# Nanobody recognition of a Gemmatimonadota cupredoxin domain-containing protein

The target is a cupredoxin domain-containing protein from a Gemmatimonadota bacterium.

Target sequence: MSRASRRFFIAVATVLTLEACGDDILAPVEGTVFVSITDNAFQPETVAVSLGGSVRWTNQGTTLHSVVQDDGLWHSELLSPTWWFDVRFDDPGTFPYHCTLHQEAGTVIVQ

Starting nanobody, numbered sequentially: QVQLQESGGGLVQAGGSLRLSCAGSGRTSSIIAYAWFRQAPGKEREFVSSIVLDKGYTVYRDSVKGRFTIARDNAANAVYLQMNSLKPEDTAVYYCAAVDGELQQRYWGQGTQVTVSS

The predicted pose of the binder on its target:
């Protein structure tokens, strides 16, 4: 009877393709985080940014969009294709926002 | 650097027409879009129209659709805004803008006054 204290690193090849576009844990990004505005979505829909970081929304679609914080903390002009909007975040929190034209929504998490 | 110069503004009666021009000079080869904005006294600047050069997409503010037309003239490195059926509510300073896709910069002209009297 030998109990060998061996550390085995068993690579368990469990192939689990998660179909859920789930809640990936995103580390806050220093500097600028980029969000693409499509004609039907903000991509990524949720982003995390470090304090003092910024988000740039760029209209990659073909129609007008806007970026409006749900509580009125900031808002863009109408953004034509290729146009962008920047916000710097100096306070921690969760900042939901939406487009006023097409009902898409997103969230910035600042920590 | 890109310089934008607007022209063609002026005083016009309601129902009349004006054509604004925006001439670009300097390093214009990386410009991917032109736009027109306007600002009336006491109001925020607002989007009017844009053209995306690569695919020719044109976009209009709803209140000007059917009355205003944006077009470009590649030979003259210029963009135009044809404004028909003008209303007093169209009175504003009109600004040309351009987007540099390589430098991720926006350039603005000095503006041209449009005044529509009833």
């Amino acid at each position: 009877m030998s109990r060998a204290s061996r550390r085995f690193f068993i690579a368990v090849a469990t192939v689990l393709t998660l179909e859920a576009c789930g809640d990936d844990i995103l580390a806050p990004v220093e500097g600028t985080v980029f969000v693409s505005i499509t004609d039907n979505a903000f991509q990524p829909e949720t982003v995390a940014v470090s304090l003092g970081g910024s988000v740039r929304w760029t209209n990659q679609g073909t129609t007008l969009h806007s970026v409006v914080q749900d509580d009125g903390l900031w808002h863009s002009e109408l953004l034509s294709p290729t146009w962008w909007f920047d916000v710097r975040f100096d306070d921690p929190g969760t900042f939901p926002y939406h487009c006023t034209l097409h009902q898409e929504a997103g969230t910035v998490i600042v920590q | 650097q890109v310089q934008l110069q607007e022209s063609g503004g002026g005083l016009v009666q309601a129902g009349g027409s004006l054509r604004l021009s925006c001439a670009g000079s300097g390093r214009t080869s990386s410009i991917i879009a032109y736009a027109w904005f306007r600002q009336a006294p006491g109001k925020e600047r607002e989007f009017v129209s844009s053209i995306v050069l690569d695919k020719g997409y044109t976009v209009y503010r709803d209140s000007v659709k059917g009355r205003f037309t944006i077009a470009r003239d590649n030979a003259a490195n210029a963009v135009y805004l044809q404004m028909n059926s003008l209303k007093p509510e169209d009175t504003a300073v009109y600004y040309c803008a351009a987007v540099d896709g390589e430098l991720q910069q926006r350039y603005w002209g000095q503006g041209t006054q449009v005044t529509v009297s009833s």

All structures and binding effects here are model predictions, and experiments might show otherwise.

## D100S + Q105E + R106K

The predicted effect of these CDR3 edits is strongly negative. In the starting design, binder Arg106 lies against target Trp83 and Trp84 and hydrogen-bonds to the Trp84 backbone, while Gln105 grazes Trp84 and Asp100 has no lasting contact. The variant has no reliable pose, so the cause is unclear.

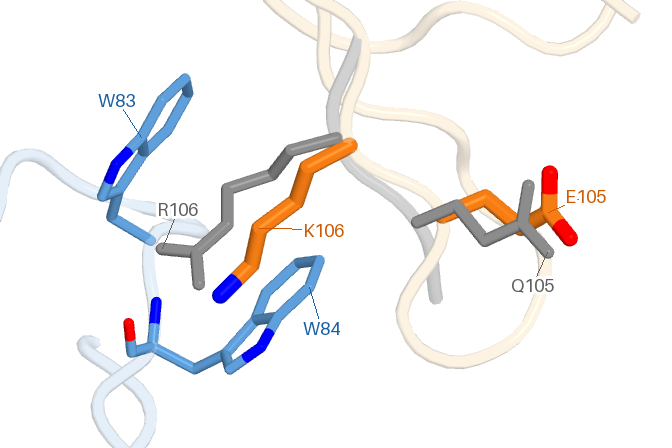
R106K and Q105E overlaid on the earlier pose near target Trp83 and Trp84, with old side chains gray, new ones orange and target residues blue. Dashes in these pictures mark polar contacts in a single prediction; the discussion ignores those that don't recur across predictions.

## V59M + A97W + A98M

The modelled interaction gets much weaker. Before the edits, binder Val59 in CDR2 rests on target Leu64 and Pro81, Ala97 in CDR3 meets Trp83, and Ala98 makes no steady contact. All three side chains grow, so crowding may explain why no convincing complex forms.

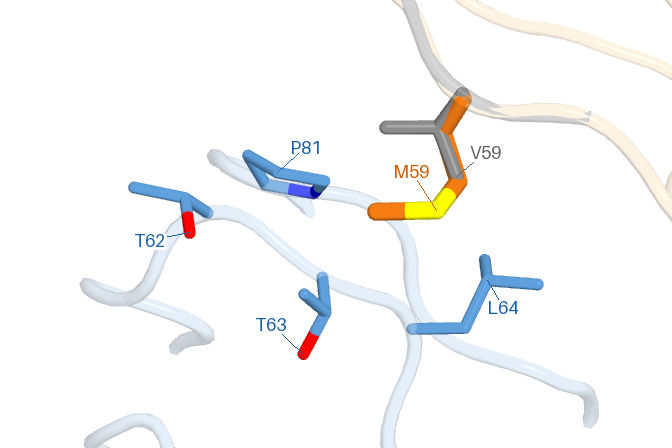
V59M overlaid on the earlier pose, beside target Leu64 and Pro81.

## I32P + A33S + A97Y

This variant has a large negative predicted effect. In CDR1, binder Ile32 originally packs against target Thr82, which Ala33 only brushes. Proline could distort that loop, and tyrosine may not fit where Ala97 meets target Trp83, but the uncertain pose confirms neither idea.

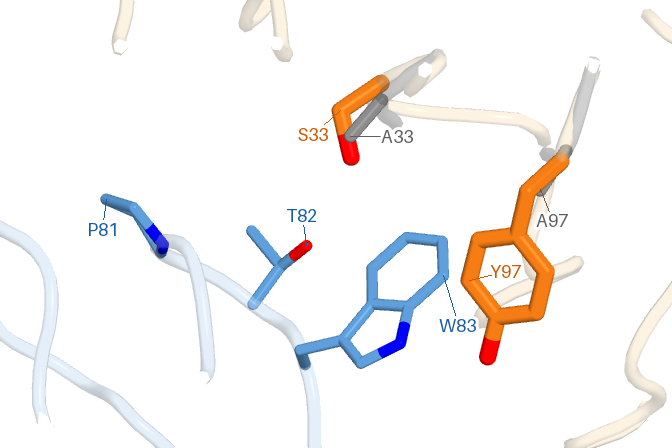
A97Y and A33S overlaid on the earlier pose, near target Thr82 and Trp83.

## A33S + G101L + R106K

The modelled interaction gets stronger, and this variant becomes the best design so far. Binder Ser33 adds a hydroxyl that hydrogen-bonds to target Thr82. In CDR3, Leu101 puts a hydrophobic side chain against target Trp84, where glycine made no steady contact. Lys106 keeps arginine's packing on both tryptophans and its backbone hydrogen bond.

In the binder framework, Phe37 and Phe47 gain contacts with target Glu77 and Leu78, respectively, and Glu44 bonds to target His75. No single edit can take the credit, though A33S and R106K evidently do not doom a design by themselves.

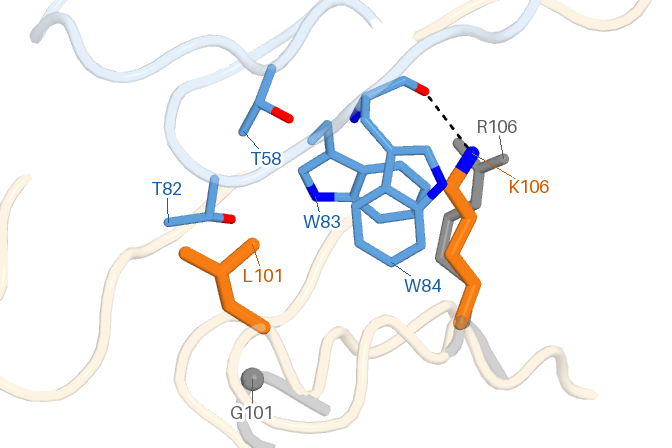
R106K and G101L beside target Thr82, Trp83 and Trp84.

## A35W + S50E + L101G

Here the predicted effect is sharply negative, with no dependable pose. Binder Ala35 in CDR1 had touched target Trp83, and Ser50 in CDR2 had hydrogen-bonded to target Ser80. Tryptophan and glutamate may overfill this space, while glycine removes the leucine that covered target Trp84.

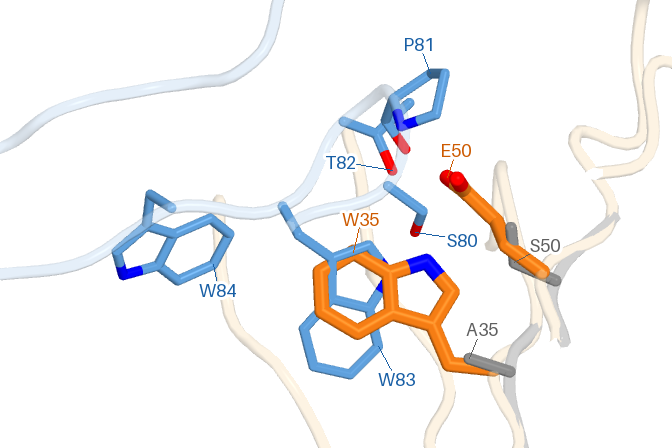
A35W and S50E overlaid on the earlier pose, near target Ser80 and Trp83.

## S33P + A97N + L101V

The modelled interaction weakens greatly, and the binder's placement becomes uncertain. Proline lacks the hydroxyl that binder Ser33 offers target Thr82. Asparagine brings a polar group to the Ala97 contact with target Trp83, and valine has less reach than leucine toward Trp84. Any of these could contribute.

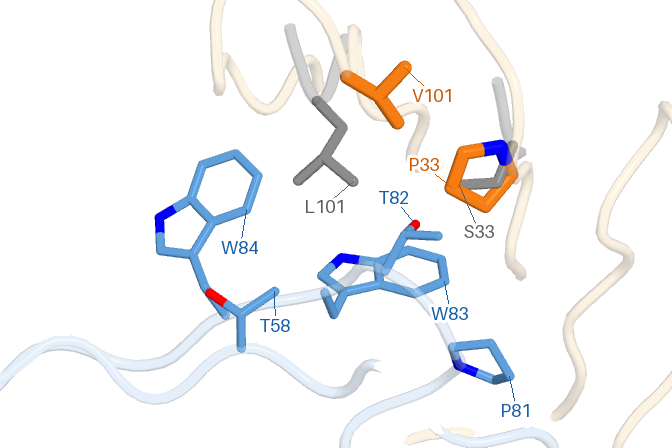
S33P and L101V near target Thr82, Trp83 and Trp84.

## Y57F + Q105R

The predicted effect is about neutral, and the edits are not kept. Binder Tyr57 in CDR2 packs against target Thr62, whereas phenylalanine only skims it. Arg105, like glutamine, hardly reaches target Trp84. Neither the tyrosine hydroxyl nor the glutamine appears essential.

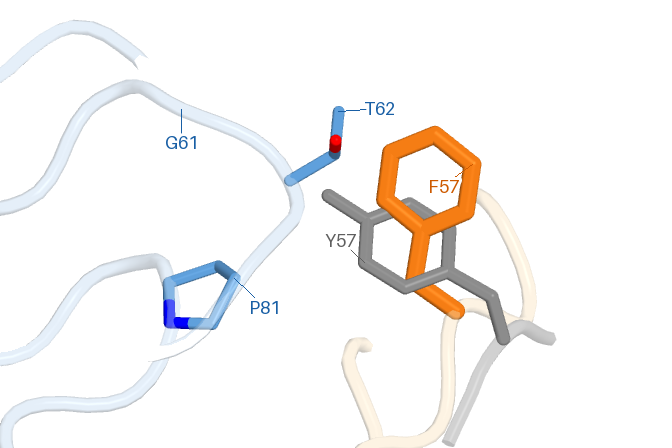
Y57F beside target Thr62 and Pro81.

## I32F + S33N + Q104R

This combination makes the modelled interaction far weaker, leaving no credible pose. It enlarges binder residues 32 and 33, both next to target Thr82. It also replaces Gln104 in CDR3, which hydrogen-bonds to target Arg56, so repulsion between two arginines is one possible cause.

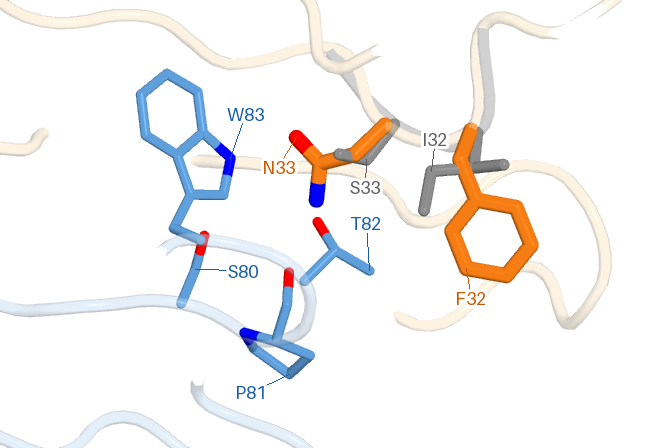
S33N and I32F overlaid on the earlier pose, near target Pro81 and Thr82.

## I32N + Y57L

The predicted effect is positive, and both edits enter the best design so far. Binder Leu57 keeps the contact with target Thr62 and adds Pro81, whose nonpolar ring suits an aliphatic partner. Asn32 largely gives up isoleucine's contact with target Thr82, but binder Leu101 now packs there. The gain may come from this redistribution of packing.

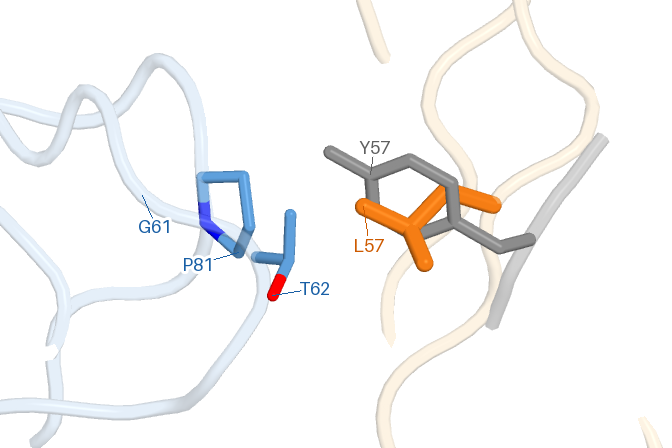
Y57L beside target Thr62 and Pro81.

## S33N + L57D + V99Y

The modelled interaction gets much weaker, and no pose can be trusted. Asparagine alters the binder's hydrogen-bonding group at target Thr82, and aspartate puts a charge where Leu57 covered target Thr62 and Pro81. Binder Val99 in CDR3 had nestled against target Thr82, Trp83 and Trp84, where tyrosine may be too large.

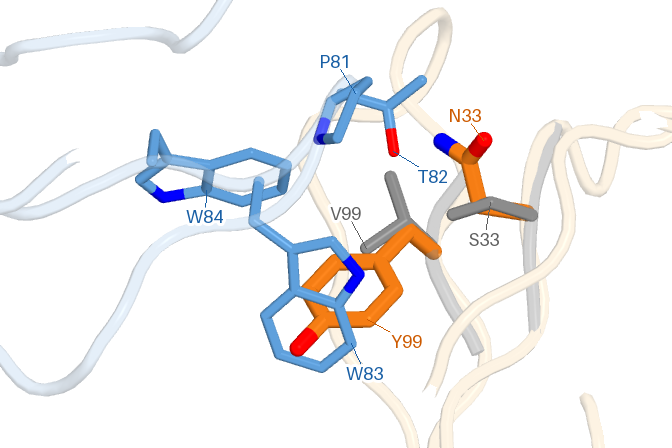
V99Y and S33N overlaid on the earlier pose, near target Thr82, Trp83 and Trp84.

## I31L + S50R + D100S

These edits strengthen the modelled interaction and are carried forward. Binder Arg50 retains serine's hydrogen bond to target Ser80, adds one to the Pro81 backbone, and packs against Ser80 and Trp83. Its long chain and multiple donors suit a site offering both an aromatic face and oxygen acceptors.

Binder Ala35 loses its contact with target Trp83. Residue 31 in CDR1 still has no steady contact, and residue 100 still only grazes target Trp84. Arg50 is therefore the likeliest source of the gain, although it is not tested alone.

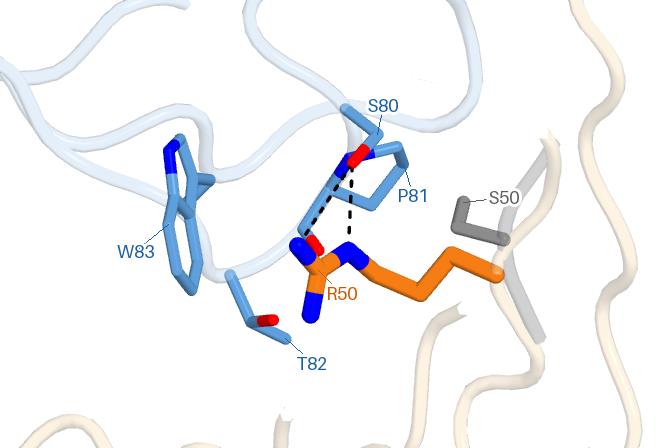
S50R beside target Ser80, Pro81 and Trp83.

## S33A + V52N + S100M

The predicted effect is heavily negative, and the binder adopts a different pose. Binder Ser33 and Val52, the latter in CDR2, had both engaged target Thr82. Now Ala33 brushes target Leu26, Asn52 bonds to Asp24 and packs against Ile25, and Met100 has no steady partner. Removing a hydroxyl and a nonpolar contact together may release the hold on Thr82.

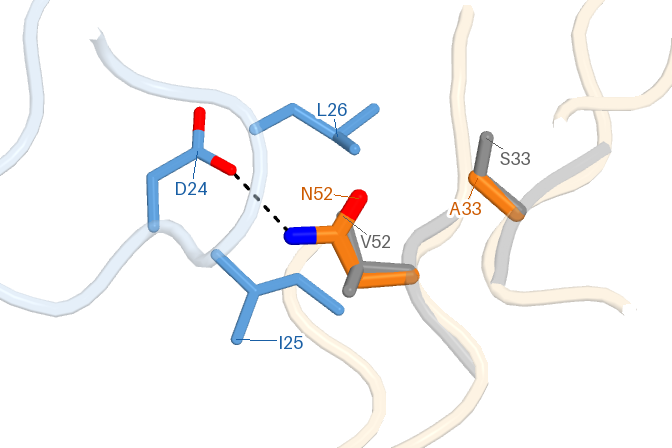
V52N and S33A near target Asp24, Ile25 and Leu26, with the old binder overlaid on the new pose.

## L57I + Q105N

The modelled interaction gets weaker. Binder Ile57 still meets target Thr62 but loses Pro81, while Asn105 remains as marginal to target Trp84 as glutamine was. Isoleucine branches closer to the backbone than leucine, which suggests that shape matters here as well as hydrophobicity.

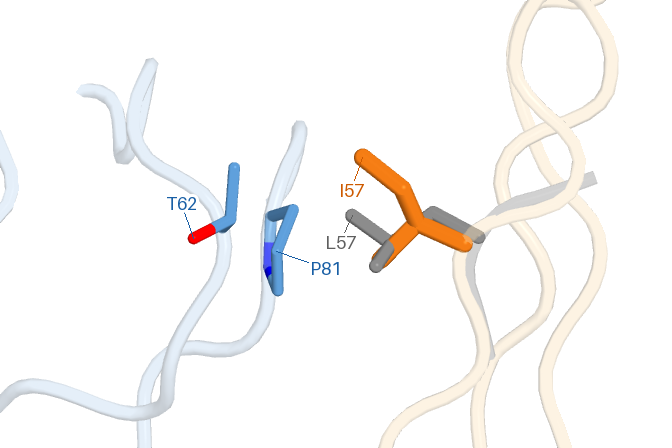
L57I beside target Thr62 and Pro81.

## S33T + L57S + S100G

A large negative effect is predicted, with no settled pose. Binder Thr33 keeps a hydroxyl but adds a methyl group where serine met target Thr82. Ser57 lacks leucine's nonpolar reach toward target Thr62 and Pro81, and Gly100 may loosen CDR3. Their separate effects cannot be resolved.

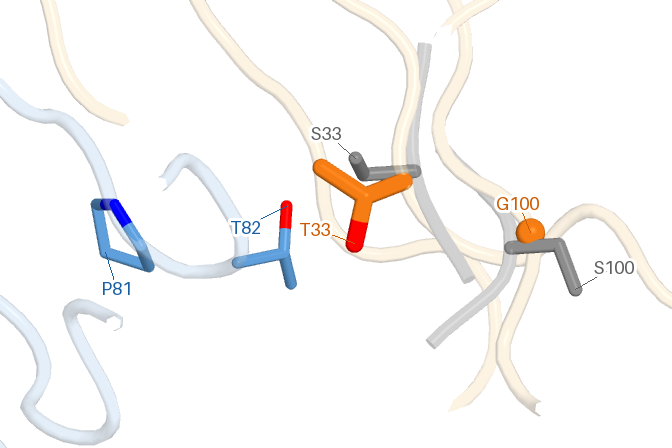
S33T and S100G overlaid on the earlier pose, near target Pro81 and Thr82.

## R50V + L57A + K106V

The modelled interaction becomes far weaker, and the pose shifts. Binder Val50 touches target Ser80 but loses arginine's hydrogen bonds and its Trp83 contact. Ala57 no longer holds target Thr62 or Pro81. Val106 still packs against both target tryptophans, without the bond to the Trp84 backbone. The remaining nonpolar contacts seem unable to make up for these losses.

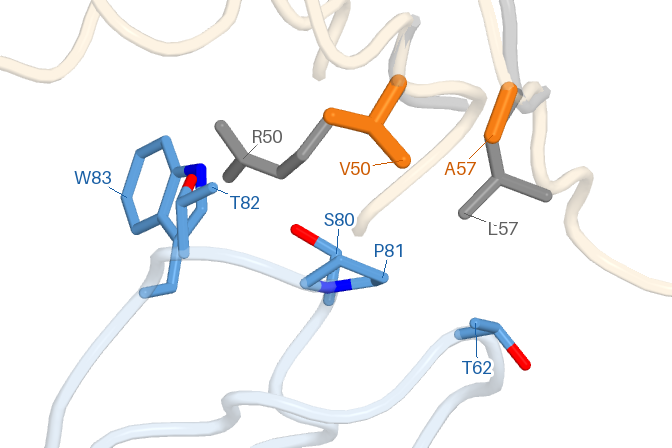
R50V and L57A near target Thr62, Ser80, Pro81 and Trp83.

## R50S + L57Y + A97Q

The predicted effect is strongly negative, and the pose is unreliable. Binder positions 50 and 57 revert to their starting residues, giving up the side chains that reached target Pro81. Since Ser50 and Tyr57 support a pose in earlier designs, suspicion also falls on Gln97, which is larger and more polar than the alanine beside target Trp83.

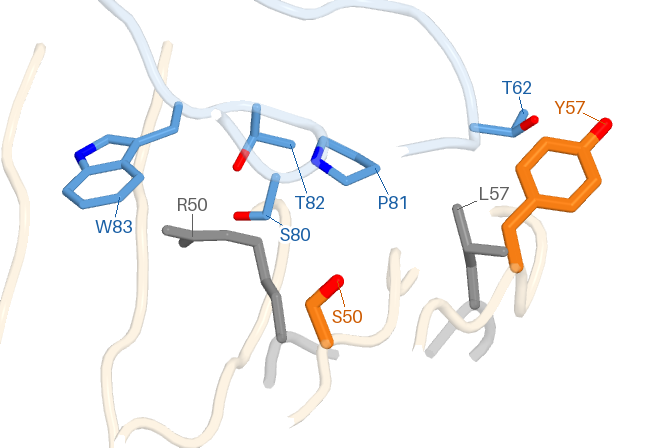
R50S and L57Y near target Thr62, Ser80 and Pro81.

## R50L + S100F + L101D

This variant greatly weakens the modelled interaction and yields no clear pose. Leucine cannot reproduce the hydrogen bonds from binder Arg50 to target Ser80 and Pro81. Aspartate replaces the Leu101 surface that covered target Thr82 and Trp84 with a charge, and Phe100 adds bulk at a previously marginal position.

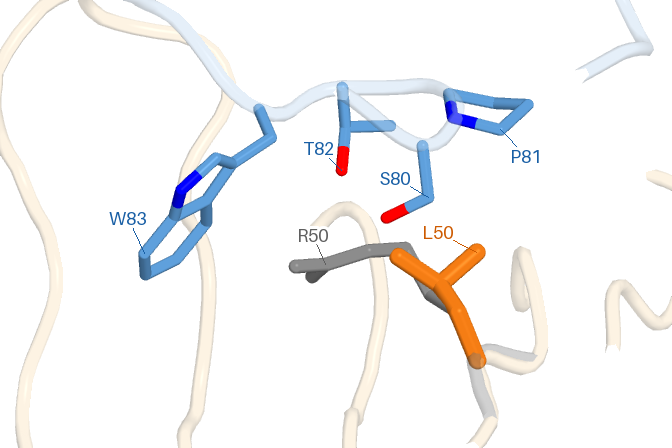
R50L overlaid on the earlier pose, near target Ser80, Pro81 and Trp83.

## R50G + A97E + K106Y

The predicted effect is markedly negative, with no well-defined complex. All three original binder residues contact target Trp83. Glycine removes the Arg50 side chain, glutamate puts a charge near the indole ring, and tyrosine replaces flexible Lys106 with a rigid ring. Together they probably disrupt the fit around this tryptophan.

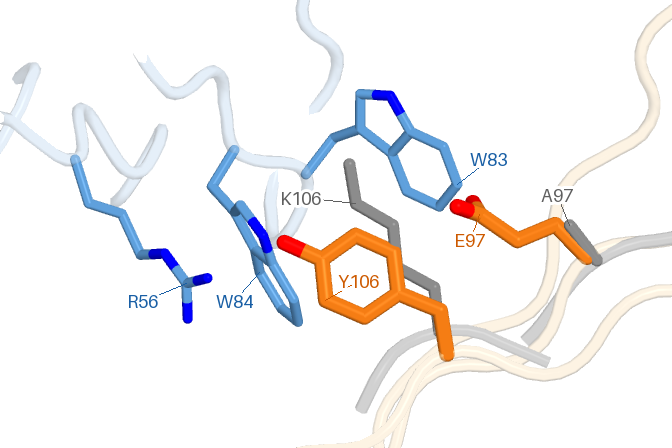
K106Y and A97E overlaid on the earlier pose, near target Arg56, Trp83 and Trp84.

## R50S + L101D

The modelled interaction gets weaker. Binder Ser50 keeps the hydrogen bond to target Ser80 but none of arginine's other contacts, and Asp101 loses leucine's hold on target Thr82 and Trp84. CDR1 readjusts: Asn32 packs against target Thr82 as Ser33 stops doing so, Ser33 bonds to Trp83, and Ala35 regains Trp83. These contacts apparently compensate only in part.

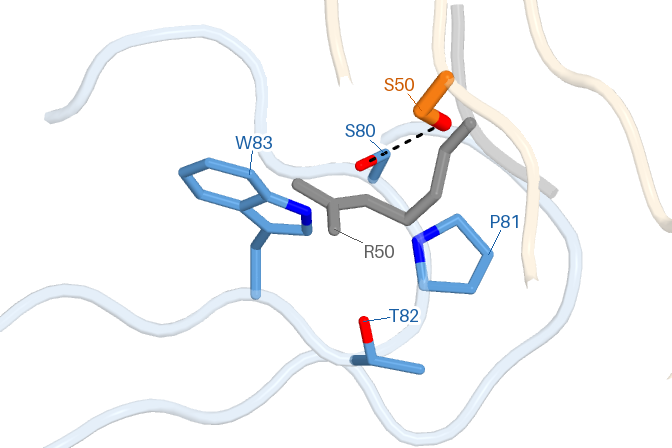
R50S beside target Ser80, Pro81 and Trp83.

## What the target wants from a binder

The best design overall carries I31L + I32N + A33S + S50R + Y57L + D100S + G101L + R106K. Its modelled interaction is far stronger than that of the starting design, and its interface is predicted with confidence.

Final sequence: QVQLQESGGGLVQAGGSLRLSCAGSGRTSSLNSYAWFRQAPGKEREFVSRIVLDKGLTVYRDSVKGRFTIARDNAANAVYLQMNSLKPEDTAVYYCAAVSLELQQKYWGQGTQVTVSS

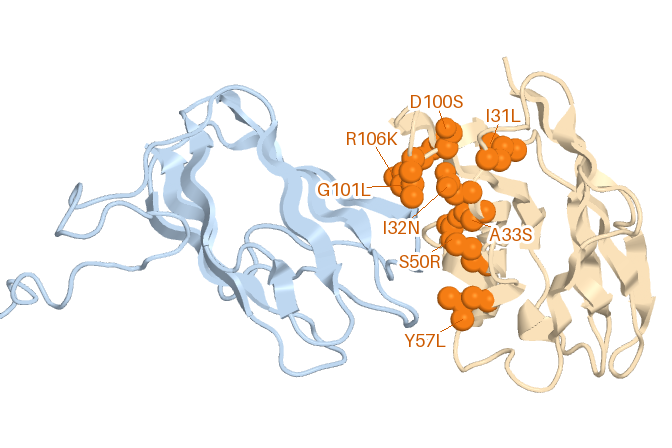
The whole final complex, with the target pale blue, the binder pale orange and side chains that differ from the start as orange spheres.

The predictions favor a binder that encloses the target stretch from Ser80 to Trp84. Target Trp83 is central, surrounded by binder Phe37, Arg50, Ala97, Val99, Lys106 and Trp108. Nonpolar side chains suit the flanks: leucine at binder position 57 for target Thr62 and Pro81, leucine at 101 for Thr82 and Trp84, Val52 for Thr82, and Phe47 and Val59 for Leu64.

The favored polar contacts are a small hydroxyl at binder position 33 for target Thr82, arginine at 50 for Ser80 and the Pro81 backbone, Gln104 for Arg56, and lysine or arginine at 106 for the Trp84 backbone.

The predictions argue against enlarging binder Ala97, replacing Ser33 or Arg50, or putting short, polar or acidic side chains in place of Leu57 and Leu101. Every variant changes several positions at once, so these are patterns across combinations, and the contribution of each residue remains an inference.